Student: The target is the common subunit gamma of the pyruvate/ketoisovalerate oxidoreductases from Thermococcus kodakarensis.

Its sequence is: MIEIRFHGRGGQGAVTAANILASAAFKEGKYVQAFPFFGVERRGAPVTAFTRIDDKPIRIKTQIYEPDVVVVLDPSLLDTVDVTAGLKDGGIVIVNTEKSKEEVLEKLKKKPGKLALVDATGIALEILGLPITNTAILGAVAKATGLVKLESVQEAIKETFSGALGEKNAKAAEEAFNKTVVYEL

The starting nanobody, numbered sequentially along the chain, is: QLQLVESGGGLVQAGGSMRLSCAASGSISIYRMGWHRQAPGKQRELVAAIRRGDTDYDDSVKGRFTISRDNTKNTVYLQMNSLKVEDTAVYYCARGYLFSRNEYQYWGQGTQVTVSS

Modelled complex:
Amino acid sequence: MIEIRFHGRGGQGAVTAANILASAAFKEGKYVQAFPFFGVERRGAPVTAFTRIDDKPIRIKTQIYEPDVVVVLDPSLLDTVDVTAGLKDGGIVIVNTEKSKEEVLEKLKKKPGKLALVDATGIALEILGLPITNTAILGAVAKATGLVKLESVQEAIKETFSGALGEKNAKAAEEAFNKTVVYEL
Amino acid sequence: QLQLVESGGGLVQAGGSMRLSCAASGSISIYRMGWHRQAPGKQRELVAAIRRGDTDYDDSVKGRFTISRDNTKNTVYLQMNSLKVEDTAVYYCARGYLFSRNEYQYWGQGTQVTVSS
Repeated sequence: MIEIRFHGRGGQGAVTAANILASAAFKEGKYVQAFPFFGVERRGAPVTAFTRIDDKPIRIKTQIYEPDVVVVLDPSLLDTVDVTAGLKDGGIVIVNTEKSKEEVLEKLKKKPGKLALVDATGIALEILGLPITNTAILGAVAKATGLVKLESVQEAIKETFSGALGEKNAKAAEEAFNKTVVYEL
Repeated sequence: QLQLVESGGGLVQAGGSMRLSCAASGSISIYRMGWHRQAPGKQRELVAAIRRGDTDYDDSVKGRFTISRDNTKNTVYLQMNSLKVEDTAVYYCARGYLFSRNEYQYWGQGTQVTVSS
């Protein structure tokens, strides 16, 4: 079982990202769950969402306390939230940022085994005209983790967003896949 | 770049034992780690794999070989007992993706194992 925690702010689509990742894994014949943090979400406040992926039926229904992977949609959260809380030893941290490896590592309370960086905001602005990062960052997830193929992510995106919007979001995920820098730590 | 370095290979008589080690330059703890081998004139084949506590073995080595890992040392081991001449090969350590069954991203250079009769 692989457990993923998404960190974002209210309105940034962390739950949508978790659902699209689950849908991509489901297309590859895996068992999946996706769910929000159980609580009151306010716009702009820190929020979390979760994905579970396994090759066996998933029978647990608890929150994710010890993720294998954390995904940070909003880099400002690094200043105020311990995004590495409960991260397994050697776990993966994926960050939407323009900052360097060194700058990001200074803000993490636990050193990951792998750090993946991408400017998903810049990619979304270029391709979509909007700073919508929740789809683009899934390209970085595919590259850094190998949980899902890029093609499955793109198919799940196009099922979620129709027409030209779906195509542009799928392109943003592809661009993020190509531009993600991965550091083995 | 992650580097994988195999050691412990060499010459051994049939029926003997040998332990291979694979030292990684980074974390292995959440990844699928595998030992593969390539005999002369044959394709590379999976021998044993481990992810956390889950192990998988080729039928030809079940009961003779044991894969293990030490996450604090970033090291994977292959204990080879009751060695046979057909076990003669170059043995490669590999680190896979998180969930990939048969895809490995990083490979070592290999260590020769030669079993004499």

All structures and outcomes here are computed predictions, not laboratory measurements.

What happens when the binder takes S to V at position 27 together with Y to E at position 31?

Tutor: The pair is predicted to destabilize the complex. V27 rests against target G90, which serine only grazes, and E31 replaces tyrosine's packing on target K114 with a salt bridge. Elsewhere, binder S100 gains a backbone hydrogen bond to target G146, but binder R52 and L98 lose contacts with target M1 and I92, and binder R101 approaches the like-charged target K30. These costs may outweigh the gains, though neither substitution can be blamed alone.

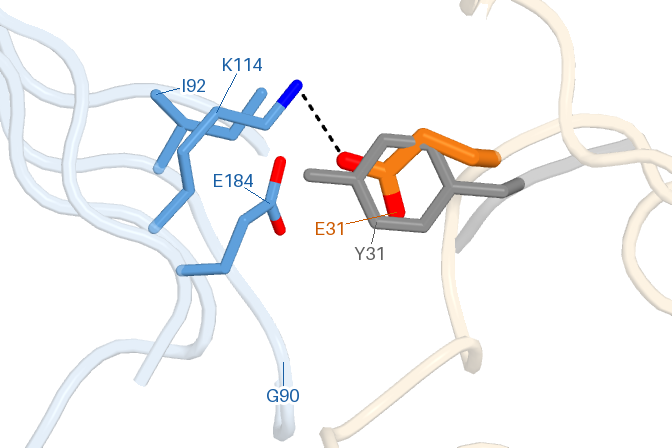
Y to E at position 31, with the old side chain gray, the new one orange, and target G90, I92, K114 and E184 blue. Throughout, dashed lines are the polar contacts of just the one model drawn; a bond that most other predictions lack is treated as absent in the text.

Student: What about S to A at position 29?

Tutor: Computed binding is essentially unchanged. Serine hydrogen-bonds to the backbone of target D89, while alanine has no hydroxyl and hardly reaches that loop residue. The bond therefore seems dispensable.

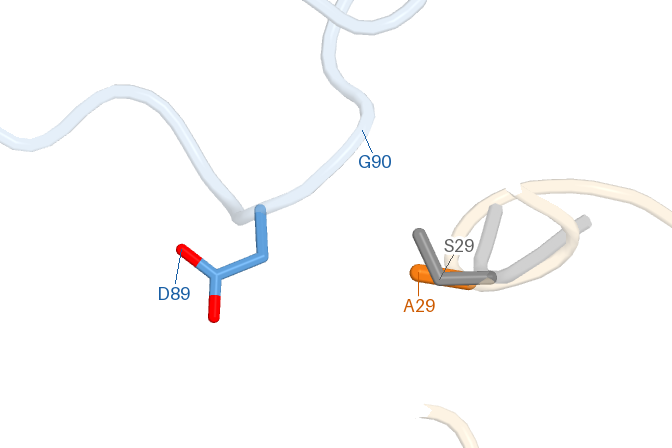
S to A at position 29, beside target D89 and G90.

Student: And F to Y at position 99, in CDR3?

Tutor: This mutant is predicted to be neutral. Phenylalanine lies against target I2, K30, D54, D55 and L147. Tyrosine keeps those contacts, reaches target I53 and hydrogen-bonds to target D54 and D55. Other contacts form too, while binder L98 leaves target I92. The new bonds may only repay the cost of taking polar groups out of water.

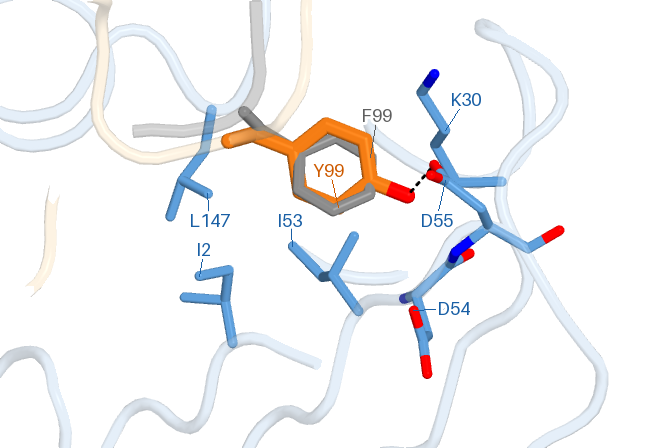
F to Y at position 99, among target I2, K30, I53, D54, D55 and L147.

Student: What does R to E at position 51 do?

Tutor: Predicted binding stays about level. Arginine packs against target I2, whereas glutamate finds no lasting partner. Binder R52 also loses its hydrogen bond to target M1, and binder L98 its packing on target T145. Tolerating a charge reversal suggests that position 51 contributes little.

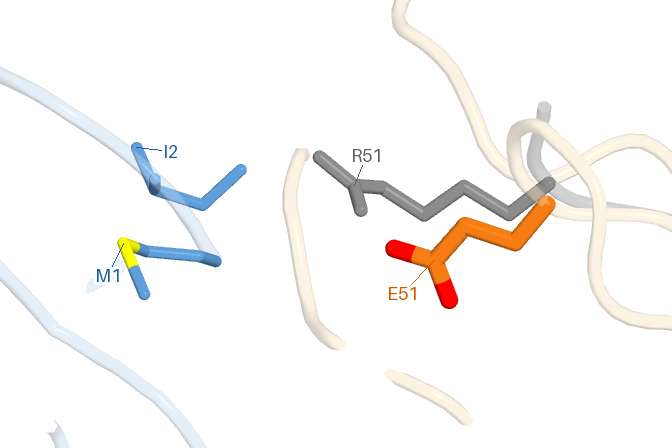
R to E at position 51, near target M1 and I2.

Student: How does I to H at position 30 fare?

Tutor: It is predicted to impair binding severely. Isoleucine sits against target G90, G91 and I92, where a loop meets a strand. The mutant has no reliable docked structure, so its contacts are unknown. Plausibly, that patch suits a branched aliphatic group much better than a polar ring.

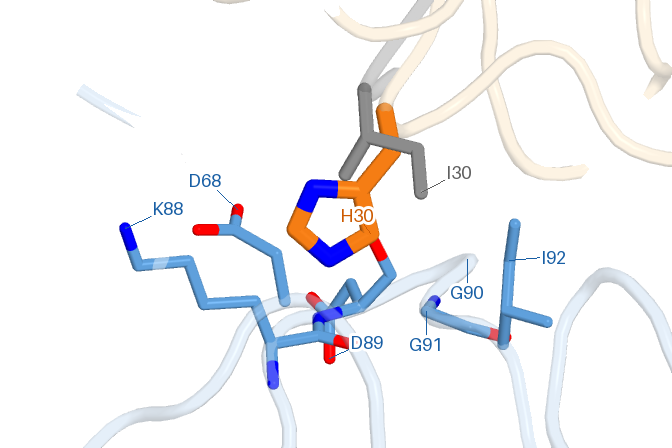
I to H at position 30, with target G90, G91 and I92.

Student: Suppose we combine Y to W at position 31 with R to K at position 95?

Tutor: Computed binding goes down sharply. In the parent sequence, Y31 leans on target K114 and R95 forms a salt bridge with target E184. The mutant cannot be placed with confidence. Tryptophan may be too bulky, or lysine may miss arginine's reach and bonding geometry, but the pair cannot separate these explanations.

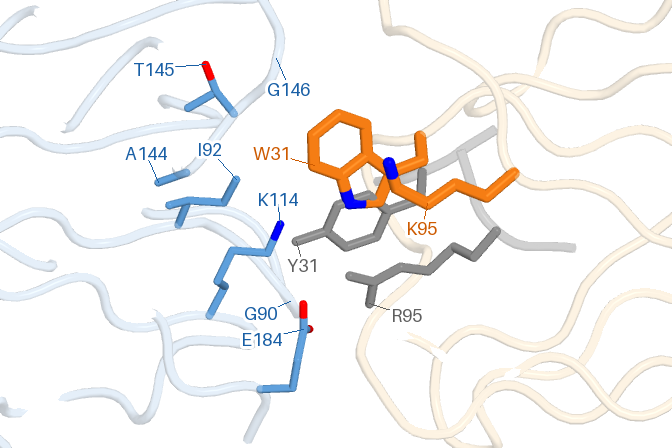
Y to W at position 31 and R to K at position 95, with target I92, K114 and E184.

Student: What about R to Y at position 51?

Tutor: The prediction shows no appreciable change. Arginine's packing on target I2 gives way to glancing contact with target M1 and I2, which again suggests a permissive position.

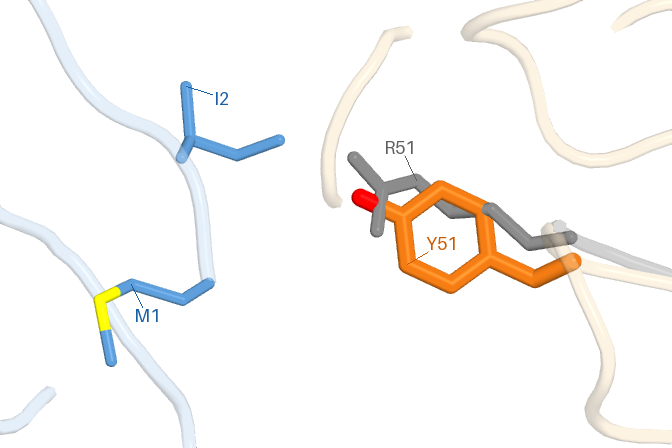
R to Y at position 51, beside target M1 and I2.

Student: And R to N at position 95?

Tutor: That is computed to be strongly unfavorable, and no trustworthy binding arrangement emerges. Short, neutral asparagine cannot reproduce the salt bridge to target E184. Since this substitution stands alone, it suggests that arginine is valuable here despite the nearby positive charge of target K114.

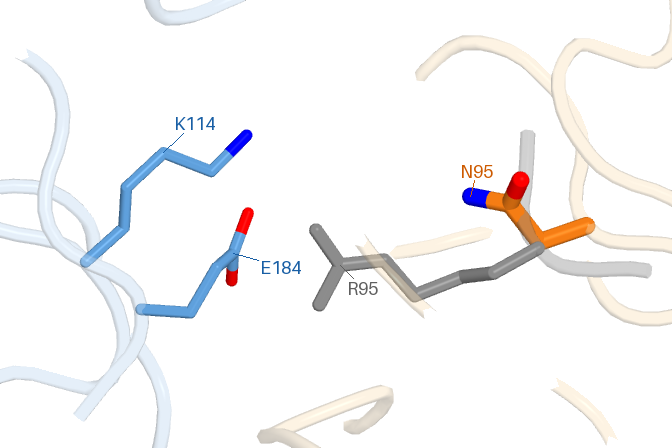
R to N at position 95, near target K114 and E184.

Student: What follows from S to Y at position 29?

Tutor: Computed binding goes down. Tyrosine trades the hydrogen bond to target D89 for packing on target K88, and binder R52 loses its bond to target M1. Alanine gives up the serine bond harmlessly, so the ring's bulk is the likelier problem.

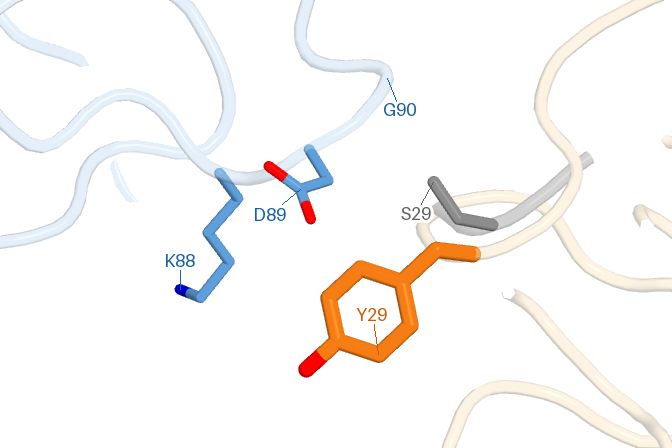
S to Y at position 29, with target K88, D89 and G90.

Student: How about S to L at position 27 with R to N at position 52?

Tutor: Together they are predicted to destabilize the complex greatly. S27 only skims target G90, G113 and L185. Binder R52 hydrogen-bonds to the backbone of target M1 and pairs with target D68, close to the positive target K88. With no dependable structure for the mutant, this result cannot distinguish added bulk from lost polar contacts. The starting design remains the parent sequence.

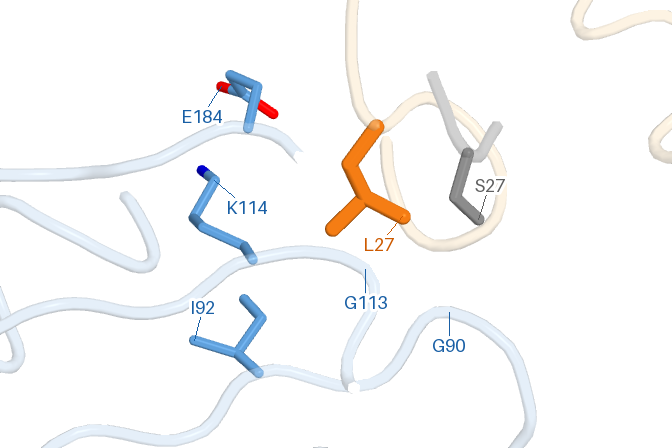
S to L at position 27, near target G90, G113 and K114.

Student: What if R to Y at position 51 comes with Q to E at position 105?

Tutor: This is predicted to improve binding slightly, and the mutant becomes the parent sequence. Glutamine scarcely meets target K114, but E105 makes a salt bridge with it. Y51 only brushes target M1 and I2 and is neutral alone, so the gain probably comes from E105. Repulsion from target E184, and binder L98 slipping off target I92, may limit the benefit.

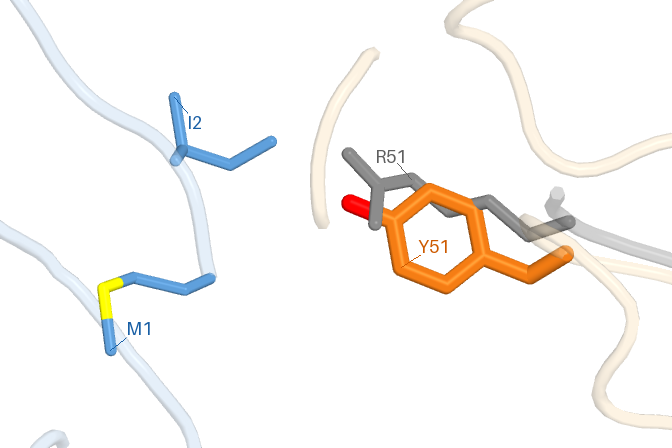
R to Y at position 51 in the double mutant, with target M1 and I2.

Student: What does R to P at position 101 do?

Tutor: It is computed to be unfavorable, so arginine stays. Neither residue holds a steady target contact, so direct interactions do not explain it. Proline restricts the backbone and may reshape CDR3: binder F99 loses target I2, although binder Y31 and L98 gain packing on target I92, and binder Y97 on target T145.

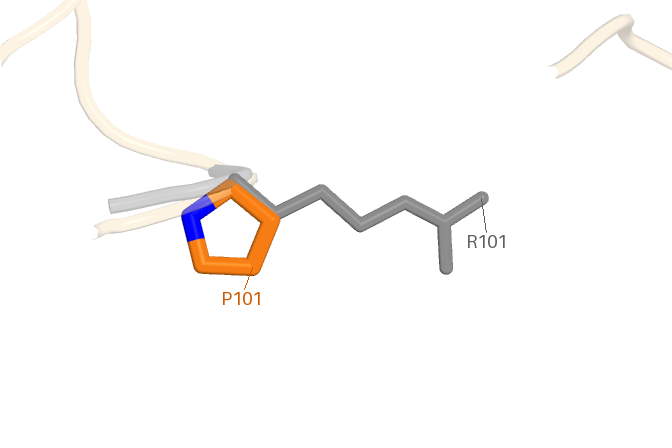
R to P at position 101, with no target residue near enough to draw.

Student: And S to R at position 29 plus Y to D at position 31?

Tutor: Predicted binding falls steeply, and both are discarded. In the parent sequence, S29 bonds to the backbone of target D89 and Y31 lightly touches target I92 and K114. The mutant's placement is too uncertain to read contacts. Bulk at 29 or an acid at 31 could be responsible, and both ideas fit the earlier mutants.

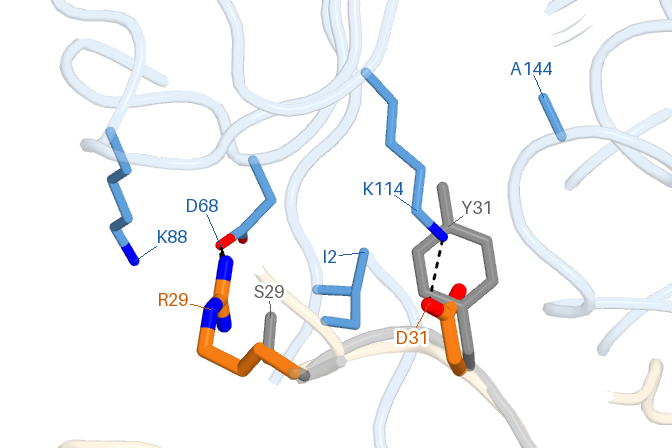
S to R at position 29 and Y to D at position 31, with the old binder overlaid on the new pose near target D68, K88 and K114.

Student: How does F to L at position 99 turn out?

Tutor: It is predicted to stabilize the complex and joins the parent sequence. Leucine retains the packing on target I2, K30, I53, D54 and L147 but drops target D55. Binder S29 loses its bond to target D89, and binder I30 its contact with target G91. These losses do not explain an improvement, but a smaller aliphatic side chain may fit more comfortably than either aromatic ring.

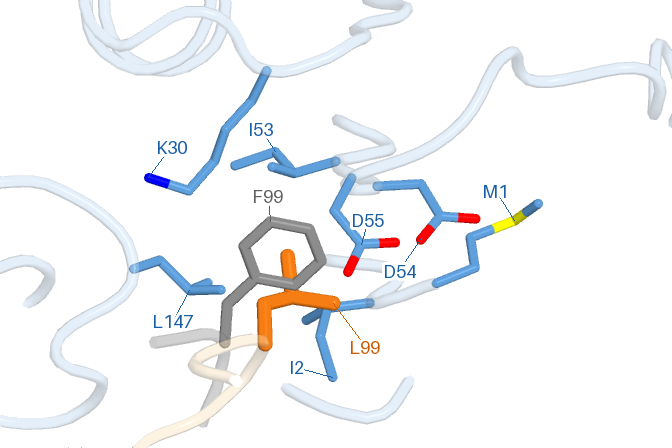
F to L at position 99, among target I2, K30, I53, D54, D55 and L147.

Student: What about R to N at position 52 alone?

Tutor: Computed binding goes up slightly, and the substitution is kept. Asparagine makes no persistent contact, giving up the hydrogen bond to target M1 and the salt bridge to target D68. It also removes a positive charge near target K88, which may more than compensate. This points to leucine at 27 as the trouble in the earlier pair, although the parent sequence differs.

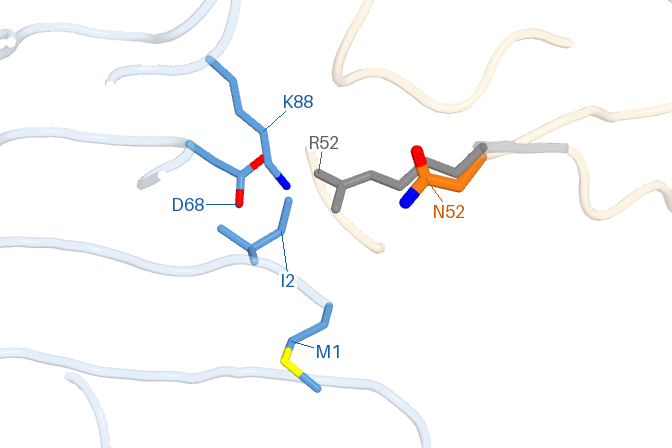
R to N at position 52, near target M1, I2, D68 and K88.

Student: Which design ranks highest overall?

Tutor: The one carrying Y51, N52, L99 and E105. It is predicted to bind far better than the start, with moderate confidence in the modelled interface.

Its sequence is: QLQLVESGGGLVQAGGSMRLSCAASGSISIYRMGWHRQAPGKQRELVAAIYNGDTDYDDSVKGRFTISRDNTKNTVYLQMNSLKVEDTAVYYCARGYLLSRNEYEYWGQGTQVTVSS

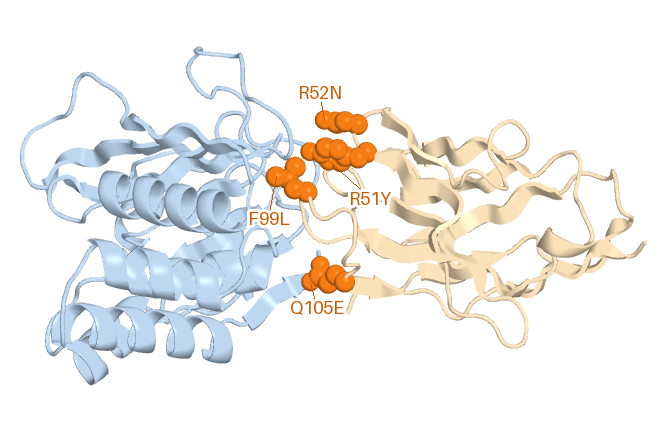
The final complex, with the target pale blue, the binder pale orange, and side chains that differ from the start as orange spheres.

Student: So what does this target want from a binder?

Tutor: The predictions favor aliphatic packing: binder I30 on target I92, and binder L98 and L99 around target I2 and L147. At 99, leucine outranks both aromatics tried. L98 also makes a backbone hydrogen bond with target T145, though no mutant tests that position.

They also favor matching the target's neighboring charges, with binder R95 and Y106 engaging target E184 and, apparently for a smaller gain, binder E105 pairing with target K114.

On the binder, position 51 tolerates varied chemistry, 52 slightly prefers asparagine to arginine, and 29 does best when small. Keeping S27 and Y31 is prudent, though that evidence comes only from paired substitutions. The predictions argue against histidine at 30, asparagine at 95 and proline at 101, and against assuming that an extra hydrogen bond or salt bridge makes a better design.